Interviewer: The target is a DUF600 family protein from Enterobacterales: MRDDQEIYNDIGKVLFSIAPEDASKVIVSASLEPENDSGEFTYDYADKNGEEKWINDPRDASPQLLDLLVELRTYLLDAFKSEKPPFWHSCVVTLDVEKVKLNINFKYED

The starting minibinder is: MRERLIFRLEREDGTTWYIVVDEDGEARIEEVTVDIKLDPEFVALLERRLARRLARDAARARRR

Designer: Every structure and binding outcome here is a computed prediction, not a measurement.

Interviewer: Take V to R at position 34 and F to Y at 42 of the binder. V34 touches target Y8 and F106; F42 touches target G12, K13, F16 and L95. Would this variant bind better or worse?

Designer: Worse, by prediction, so the starting design stays. No reliable pose emerges. A charge among aromatic rings may be costly, but either substitution could be responsible.

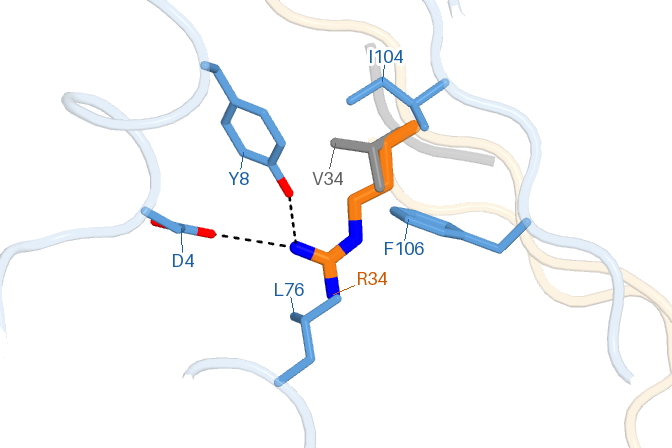
V to R at position 34, old side chain gray and new orange, with target Y8 and F106 in blue. Dashes in these pictures mark polar contacts in a single prediction; a bond that most other predictions lack is treated as absent in the text.

Interviewer: How do I to Y at position 36, L to V at 45 and E to Y at 47 alter recognition? I36 lies against target Y8 and L102 through I104, L45 meets target F16, and E47 grazes target V100.

Designer: Predicted recognition worsens, so none is kept. The binder's placement is uncertain; perhaps tyrosine is too bulky at 36.

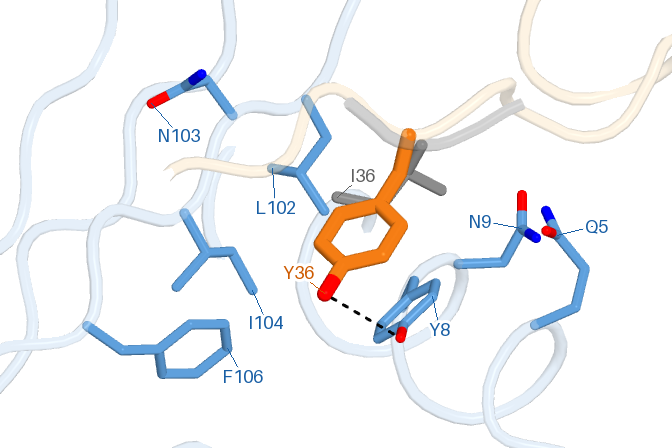
I to Y at position 36, with target Y8, L102 and I104.

Interviewer: What is the effect of E to F at position 31 and R to K at 53? E31 bonds with target N105 and K107; R53 with target E98 and the backbone of D22 and A23.

Designer: Modelled recognition looks essentially the same, and neither stays. K53 keeps the salt bridge to target E98, but the other bonds go, suggesting they contribute little.

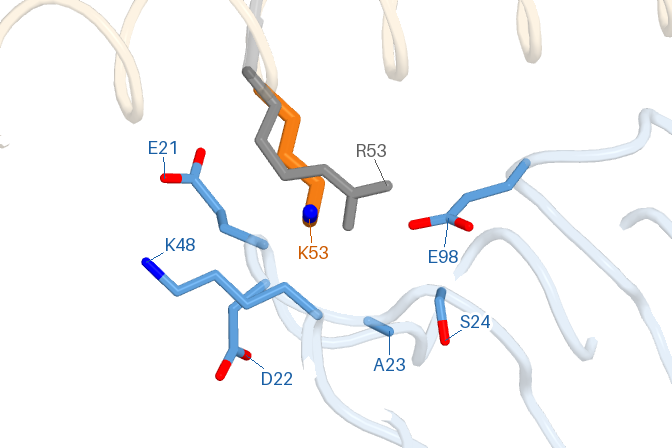
R to K at position 53, with target D22, A23 and E98.

Interviewer: Would E to D at position 30, K to D at 37 and R to M at 56 bind better or worse? E30 bonds to target Y108 and K37 to target Q5 and N9, both using their backbones. R56 has no stable partner.

Designer: Neither; predicted binding is similar, and the starting design stands. Those hydrogen bonds persist, presumably because they need no particular side chain.

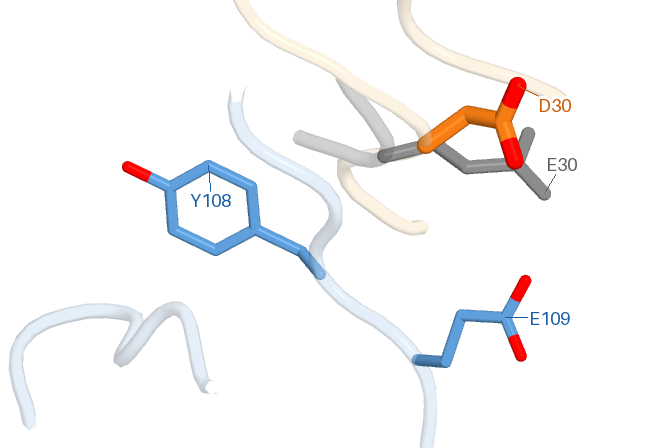
E to D at position 30, with target Y108 and E109.

Interviewer: How does recognition respond to D to E at position 39, R to L at 49 and R to E at 56? D39 contacts target N9 and K13, R49 contacts target F16 and A19, and R56 is free.

Designer: It is predicted to be unchanged, so none carries forward. E39 keeps the salt bridge to target K13 and L49 still covers target F16, which may matter more than the lost hydrogen bond to A19.

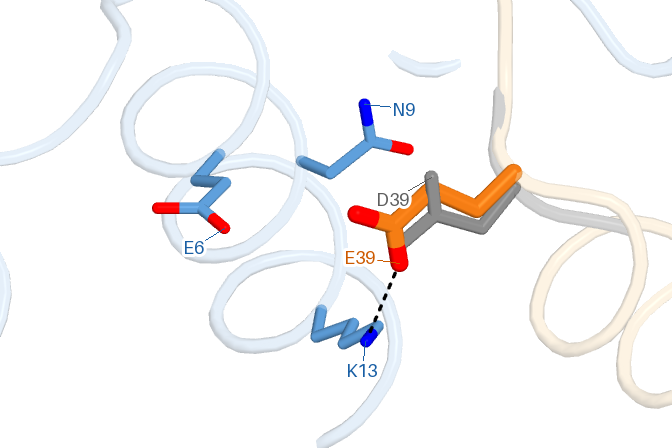
D to E at position 39, with target N9 and K13.

Interviewer: Help me understand E to D at position 31, T to V at 33 and L to A at 46. E31 and T33 hydrogen-bond to target N105; L46 nestles among target F16, L95, V97 and V100.

Designer: Predicted recognition suffers, and all are dropped. There is no dependable pose, but alanine plausibly leaves that hydrophobic patch underfilled.

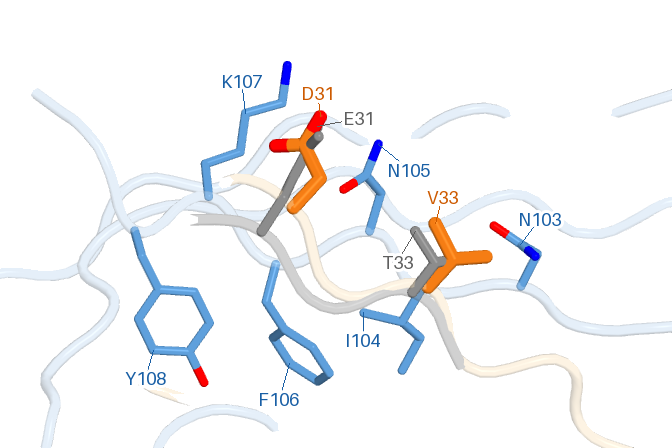
E to D at position 31 and T to V at 33, with target N105 and K107.

Interviewer: Would V to I at position 32 with D to P at 35 bind better or worse? V32 rests on target F106 and Y108; D35 hydrogen-bonds to target N103.

Designer: Better, by prediction, making this the best design so far. I32 retains its backbone bond to target F106, and P35's backbone bonds to target Q5. Binder V34 loses its backbone bonds, though, so the contacts don't readily explain the gain.

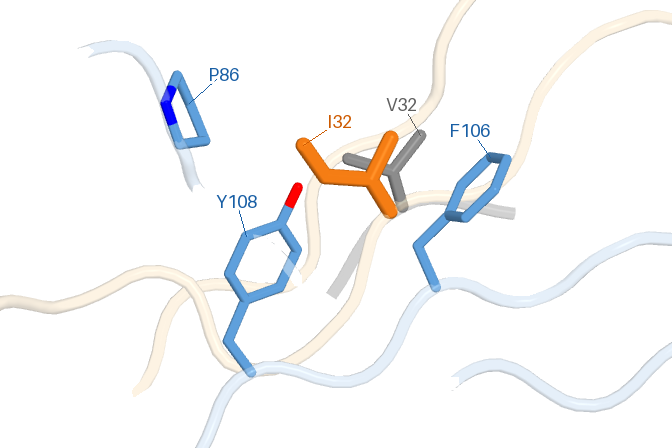
V to I at position 32, with target F106 and Y108.

Interviewer: How do E to D at position 30, I to L at 36 and R to F at 49 alter recognition? E30 pairs with target Y108, I36 touches target Y8 and L102 through I104, and R49 meets target F16 and A19.

Designer: Predicted recognition improves, and all three are kept. The binder shifts: D30 now pairs backbones with target F106, and L36 with target V100. F49 lies across target F16, A19, E21 and V97, while binder R11 gains salt bridges to target D3 and D4. The new strand alignment may fit better, though no single substitution can be credited.

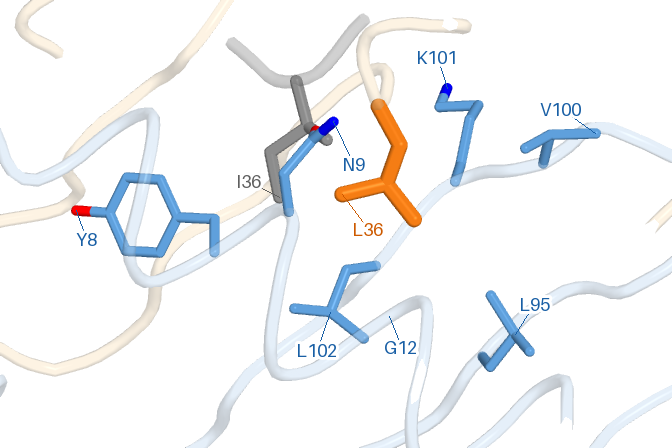
I to L at position 36, the old binder overlaid on the new pose, with target Y8, V100 and L102.

Interviewer: What follows from E to D at position 31, F to Y at 42 and L to R at 45? E31 now bonds to target N103 and N105, F42 touches target G12, K13, F16 and V100, and L45 touches target K13.

Designer: Modelled recognition suffers, so none stays. D31 keeps its hydrogen bonds, but Y42 rests only on target K13 and R45 makes little contact. The added polarity probably suits this surface poorly.

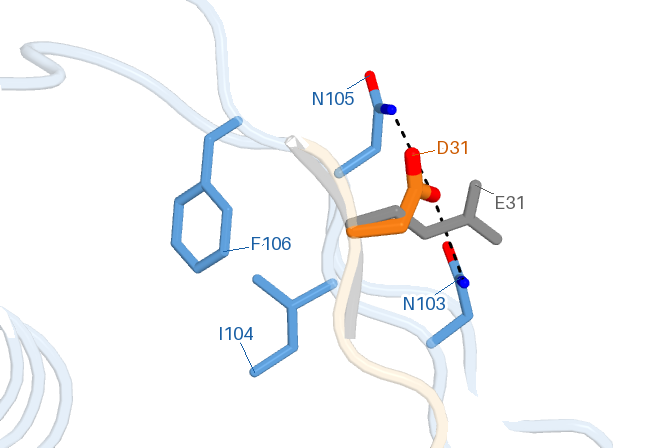
E to D at position 31, with target N103 and N105.

Interviewer: Would T to L at position 15 and W to K at 17 help or hurt binding? T15 contacts target Q5 and Y8; W17 contacts target Y8, Y75, L76, A79 and F80.

Designer: Neither; the prediction is about level, and they are left behind. L15 still touches target Y8, and K17 forms a salt bridge with target D4, perhaps offsetting the lost tryptophan packing.

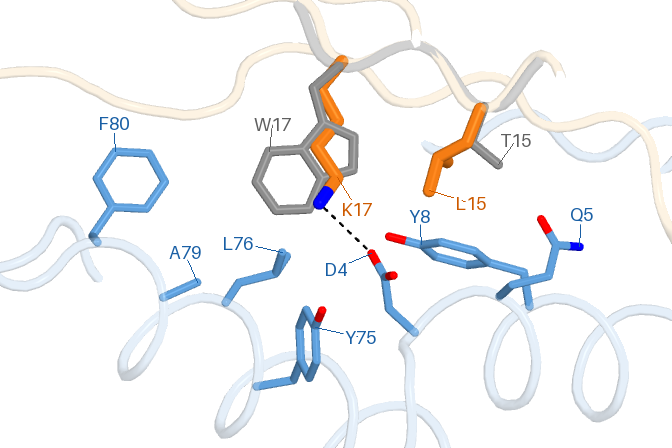
W to K at position 17 and T to L at 15, with target D4, Y8 and F80.

Interviewer: How do L to E at position 36, E to Q at 41 and F to K at 42 change recognition? L36 sits among target Y8, N9, V100 and L102, E41 pairs with target K13, and F42 reaches target F16 and V100.

Designer: Predicted recognition worsens sharply, and the variant is discarded. It has no trustworthy pose; burying two charges against largely nonpolar surface is a likely cause.

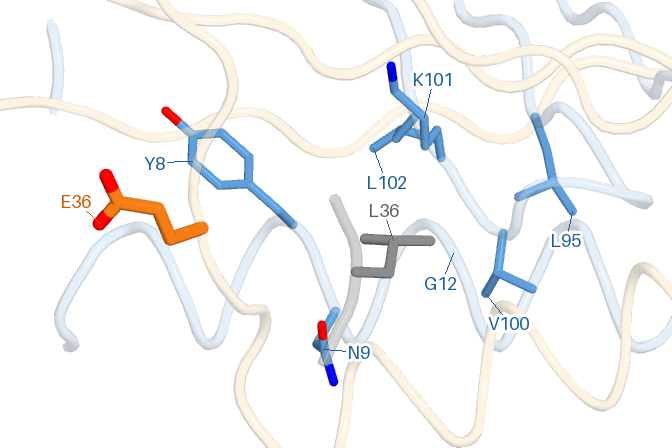
L to E at position 36, overlaid on the earlier pose, with target Y8, V100 and L102.

Interviewer: I wonder about D to N at position 13, I to E at 19 and E to L at 41. D13 grazes target Q5, I19 touches target F80, and E41 forms a salt bridge with target K13.

Designer: Computed recognition looks much the same, so none is adopted. N13 hydrogen-bonds to target D3 and D4, while L41 gives up the salt bridge. Gains and losses may cancel.

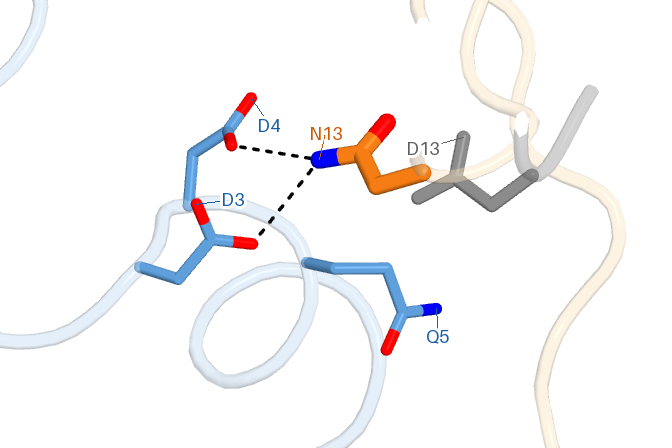
D to N at position 13, with target D3, D4 and Q5.

Interviewer: Would D to N at position 13 with E to R at 26 bind better or worse? D13 only brushes target Q5, as E26 does target K84.

Designer: Better, as modelled, and both carry forward. N13 again bonds to target D3 and D4, while R26 merely skims target P85 and P86. Removing negative charge near those aspartates may help, but the previous variant had N13 without a gain, so its companions seem to matter.

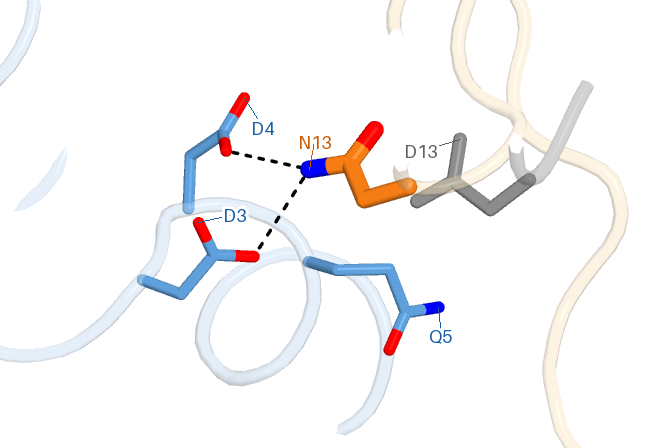
D to N at position 13, with target D3, D4 and Q5.

Interviewer: How do V to T at position 34 and L to N at 36 alter recognition? V34 touches target Y8 and L102; L36 touches target N9 and V100 through L102.

Designer: Predicted recognition becomes far worse, so neither stays. T34 keeps its backbone pairing, but N36 has no lasting contact, suggesting the loss of a hydrophobic anchor.

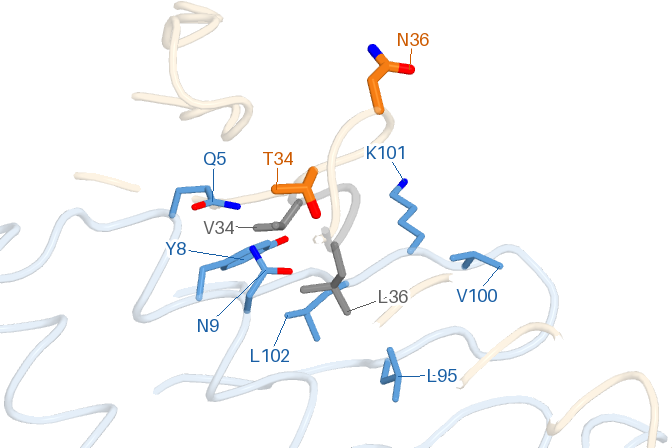
V to T at position 34 and L to N at 36, with target Y8, V100 and L102.

Interviewer: What is the effect of K to R at position 37, F to L at 42 and L to I at 46? K37 contacts target Q5 and N9, F42 contacts target N9, G12, K13 and F16, and L46 also meets that F16.

Designer: Modelled recognition improves, giving a new best design so far. R37 keeps the same partners, L42 lies against target K13 and F16, and I46 reaches target V100 as well as F16. The aliphatic pair may seat the helix better.

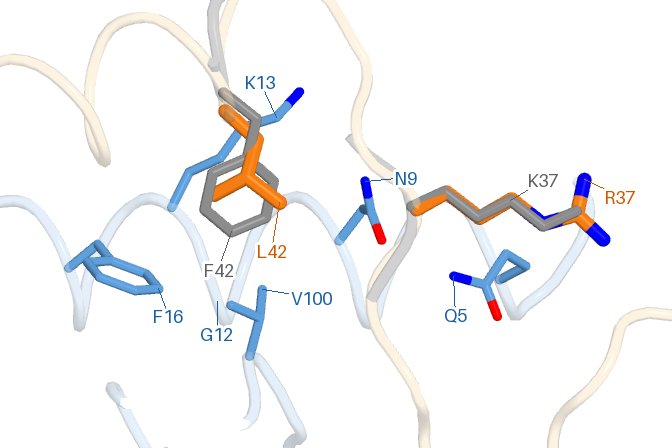
F to L at position 42 and K to R at 37, with target Q5, N9, K13 and F16.

Interviewer: Would V to A at position 34 and R to A at 37 bind better or worse? V34 contacts target Y8 and L102; R37 contacts target Q5 and N9.

Designer: Far worse, by prediction, and both are dropped. A34 loses stable contact, and A37 retains only its backbone bond to target N9. Alanine is probably too small at one or both sites.

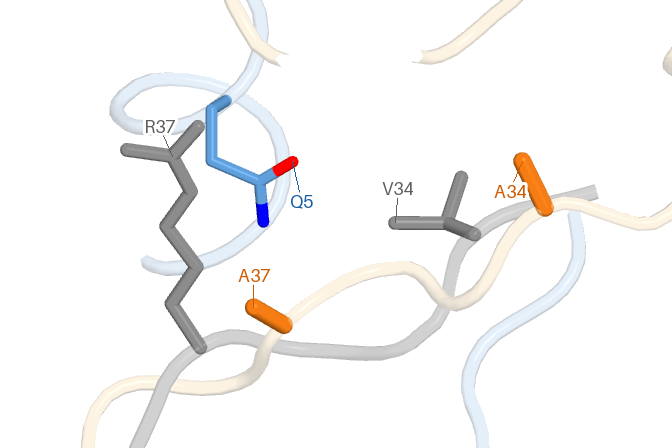
V to A at position 34 and R to A at 37, the old binder overlaid on the new pose, with target Q5.

Interviewer: How do D to I at position 30 and I to D at 32 affect recognition? D30 pairs backbones with target F106; I32 pairs with target I104 and sits among target Y8, L76 and F106.

Designer: Predicted recognition worsens greatly, so neither is kept. No clear pose forms, plausibly because aspartate is costly to bury in that hydrophobic cluster.

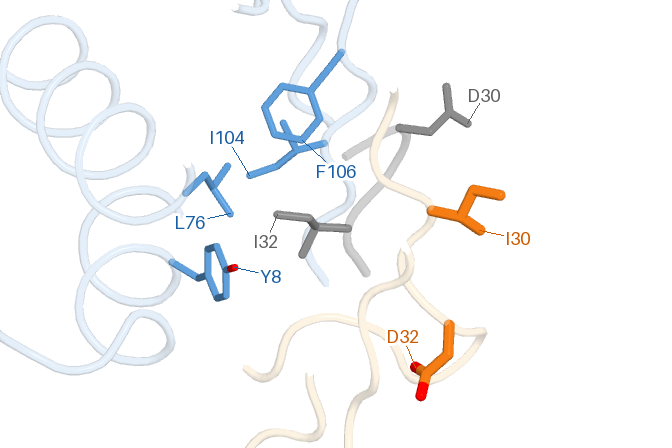
I to D at position 32 and D to I at 30, overlaid on the earlier pose, with target Y8, L76 and F106.

Interviewer: Help me understand I to K at position 32 with L to E at 42. I32 occupies that same cluster, and L42 touches target K13 and F16.

Designer: Computed recognition suffers heavily, and the variant is set aside. Its placement is unreliable. Both sites appear to disfavor charge, even with target K13 nearby, though their effects aren't separated.

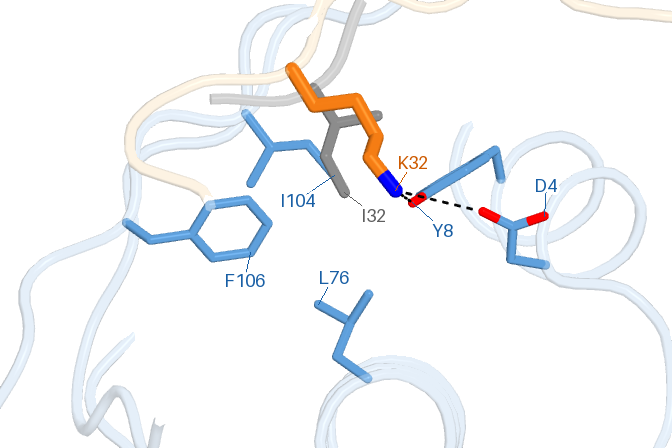
I to K at position 32, with target Y8, L76 and F106.

Interviewer: Which design is best overall?

Designer: The one carrying N13, R26, D30, I32, P35, L36, R37, L42, I46 and F49. It has a confidently modelled interface and is predicted to bind far better than the start: MRERLIFRLERENGTTWYIVVDEDGRARIDEITVPLRLDPELVALIERFLARRLARDAARARRR

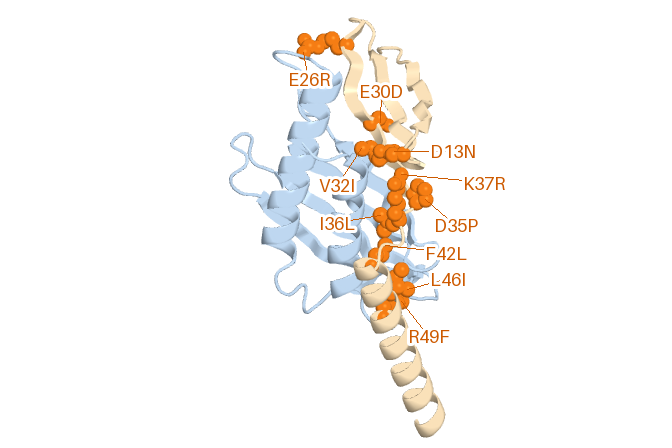
The final complex, with the target pale blue, the binder pale orange and the substituted side chains as orange spheres.

Interviewer: What does this target want from a binder?

Designer: The predictions favor a binder whose backbone, at positions 30 to 36, pairs with the target's strand from F106 back to V100. Along it they favor medium-sized aliphatic side chains: I32 against target Y8, L76 and F106, V34 against target Y8, and L36 against target V100 and L102. On the binder's helix, they favor hydrophobic L42, I46 and F49 around target F16.

At the rim, binder R11 and N13 complement the target's acidic D3 and D4, and binder D39 and E41 complement target K13, although several polar contacts seem dispensable.

Substitutions always come in groups here, so individual preferences remain inferences. Still, the predictions argue against charged or polar residues at binder positions 32, 34, 36 and 42, tyrosine at 36 or 42, and alanine at 34 or 46.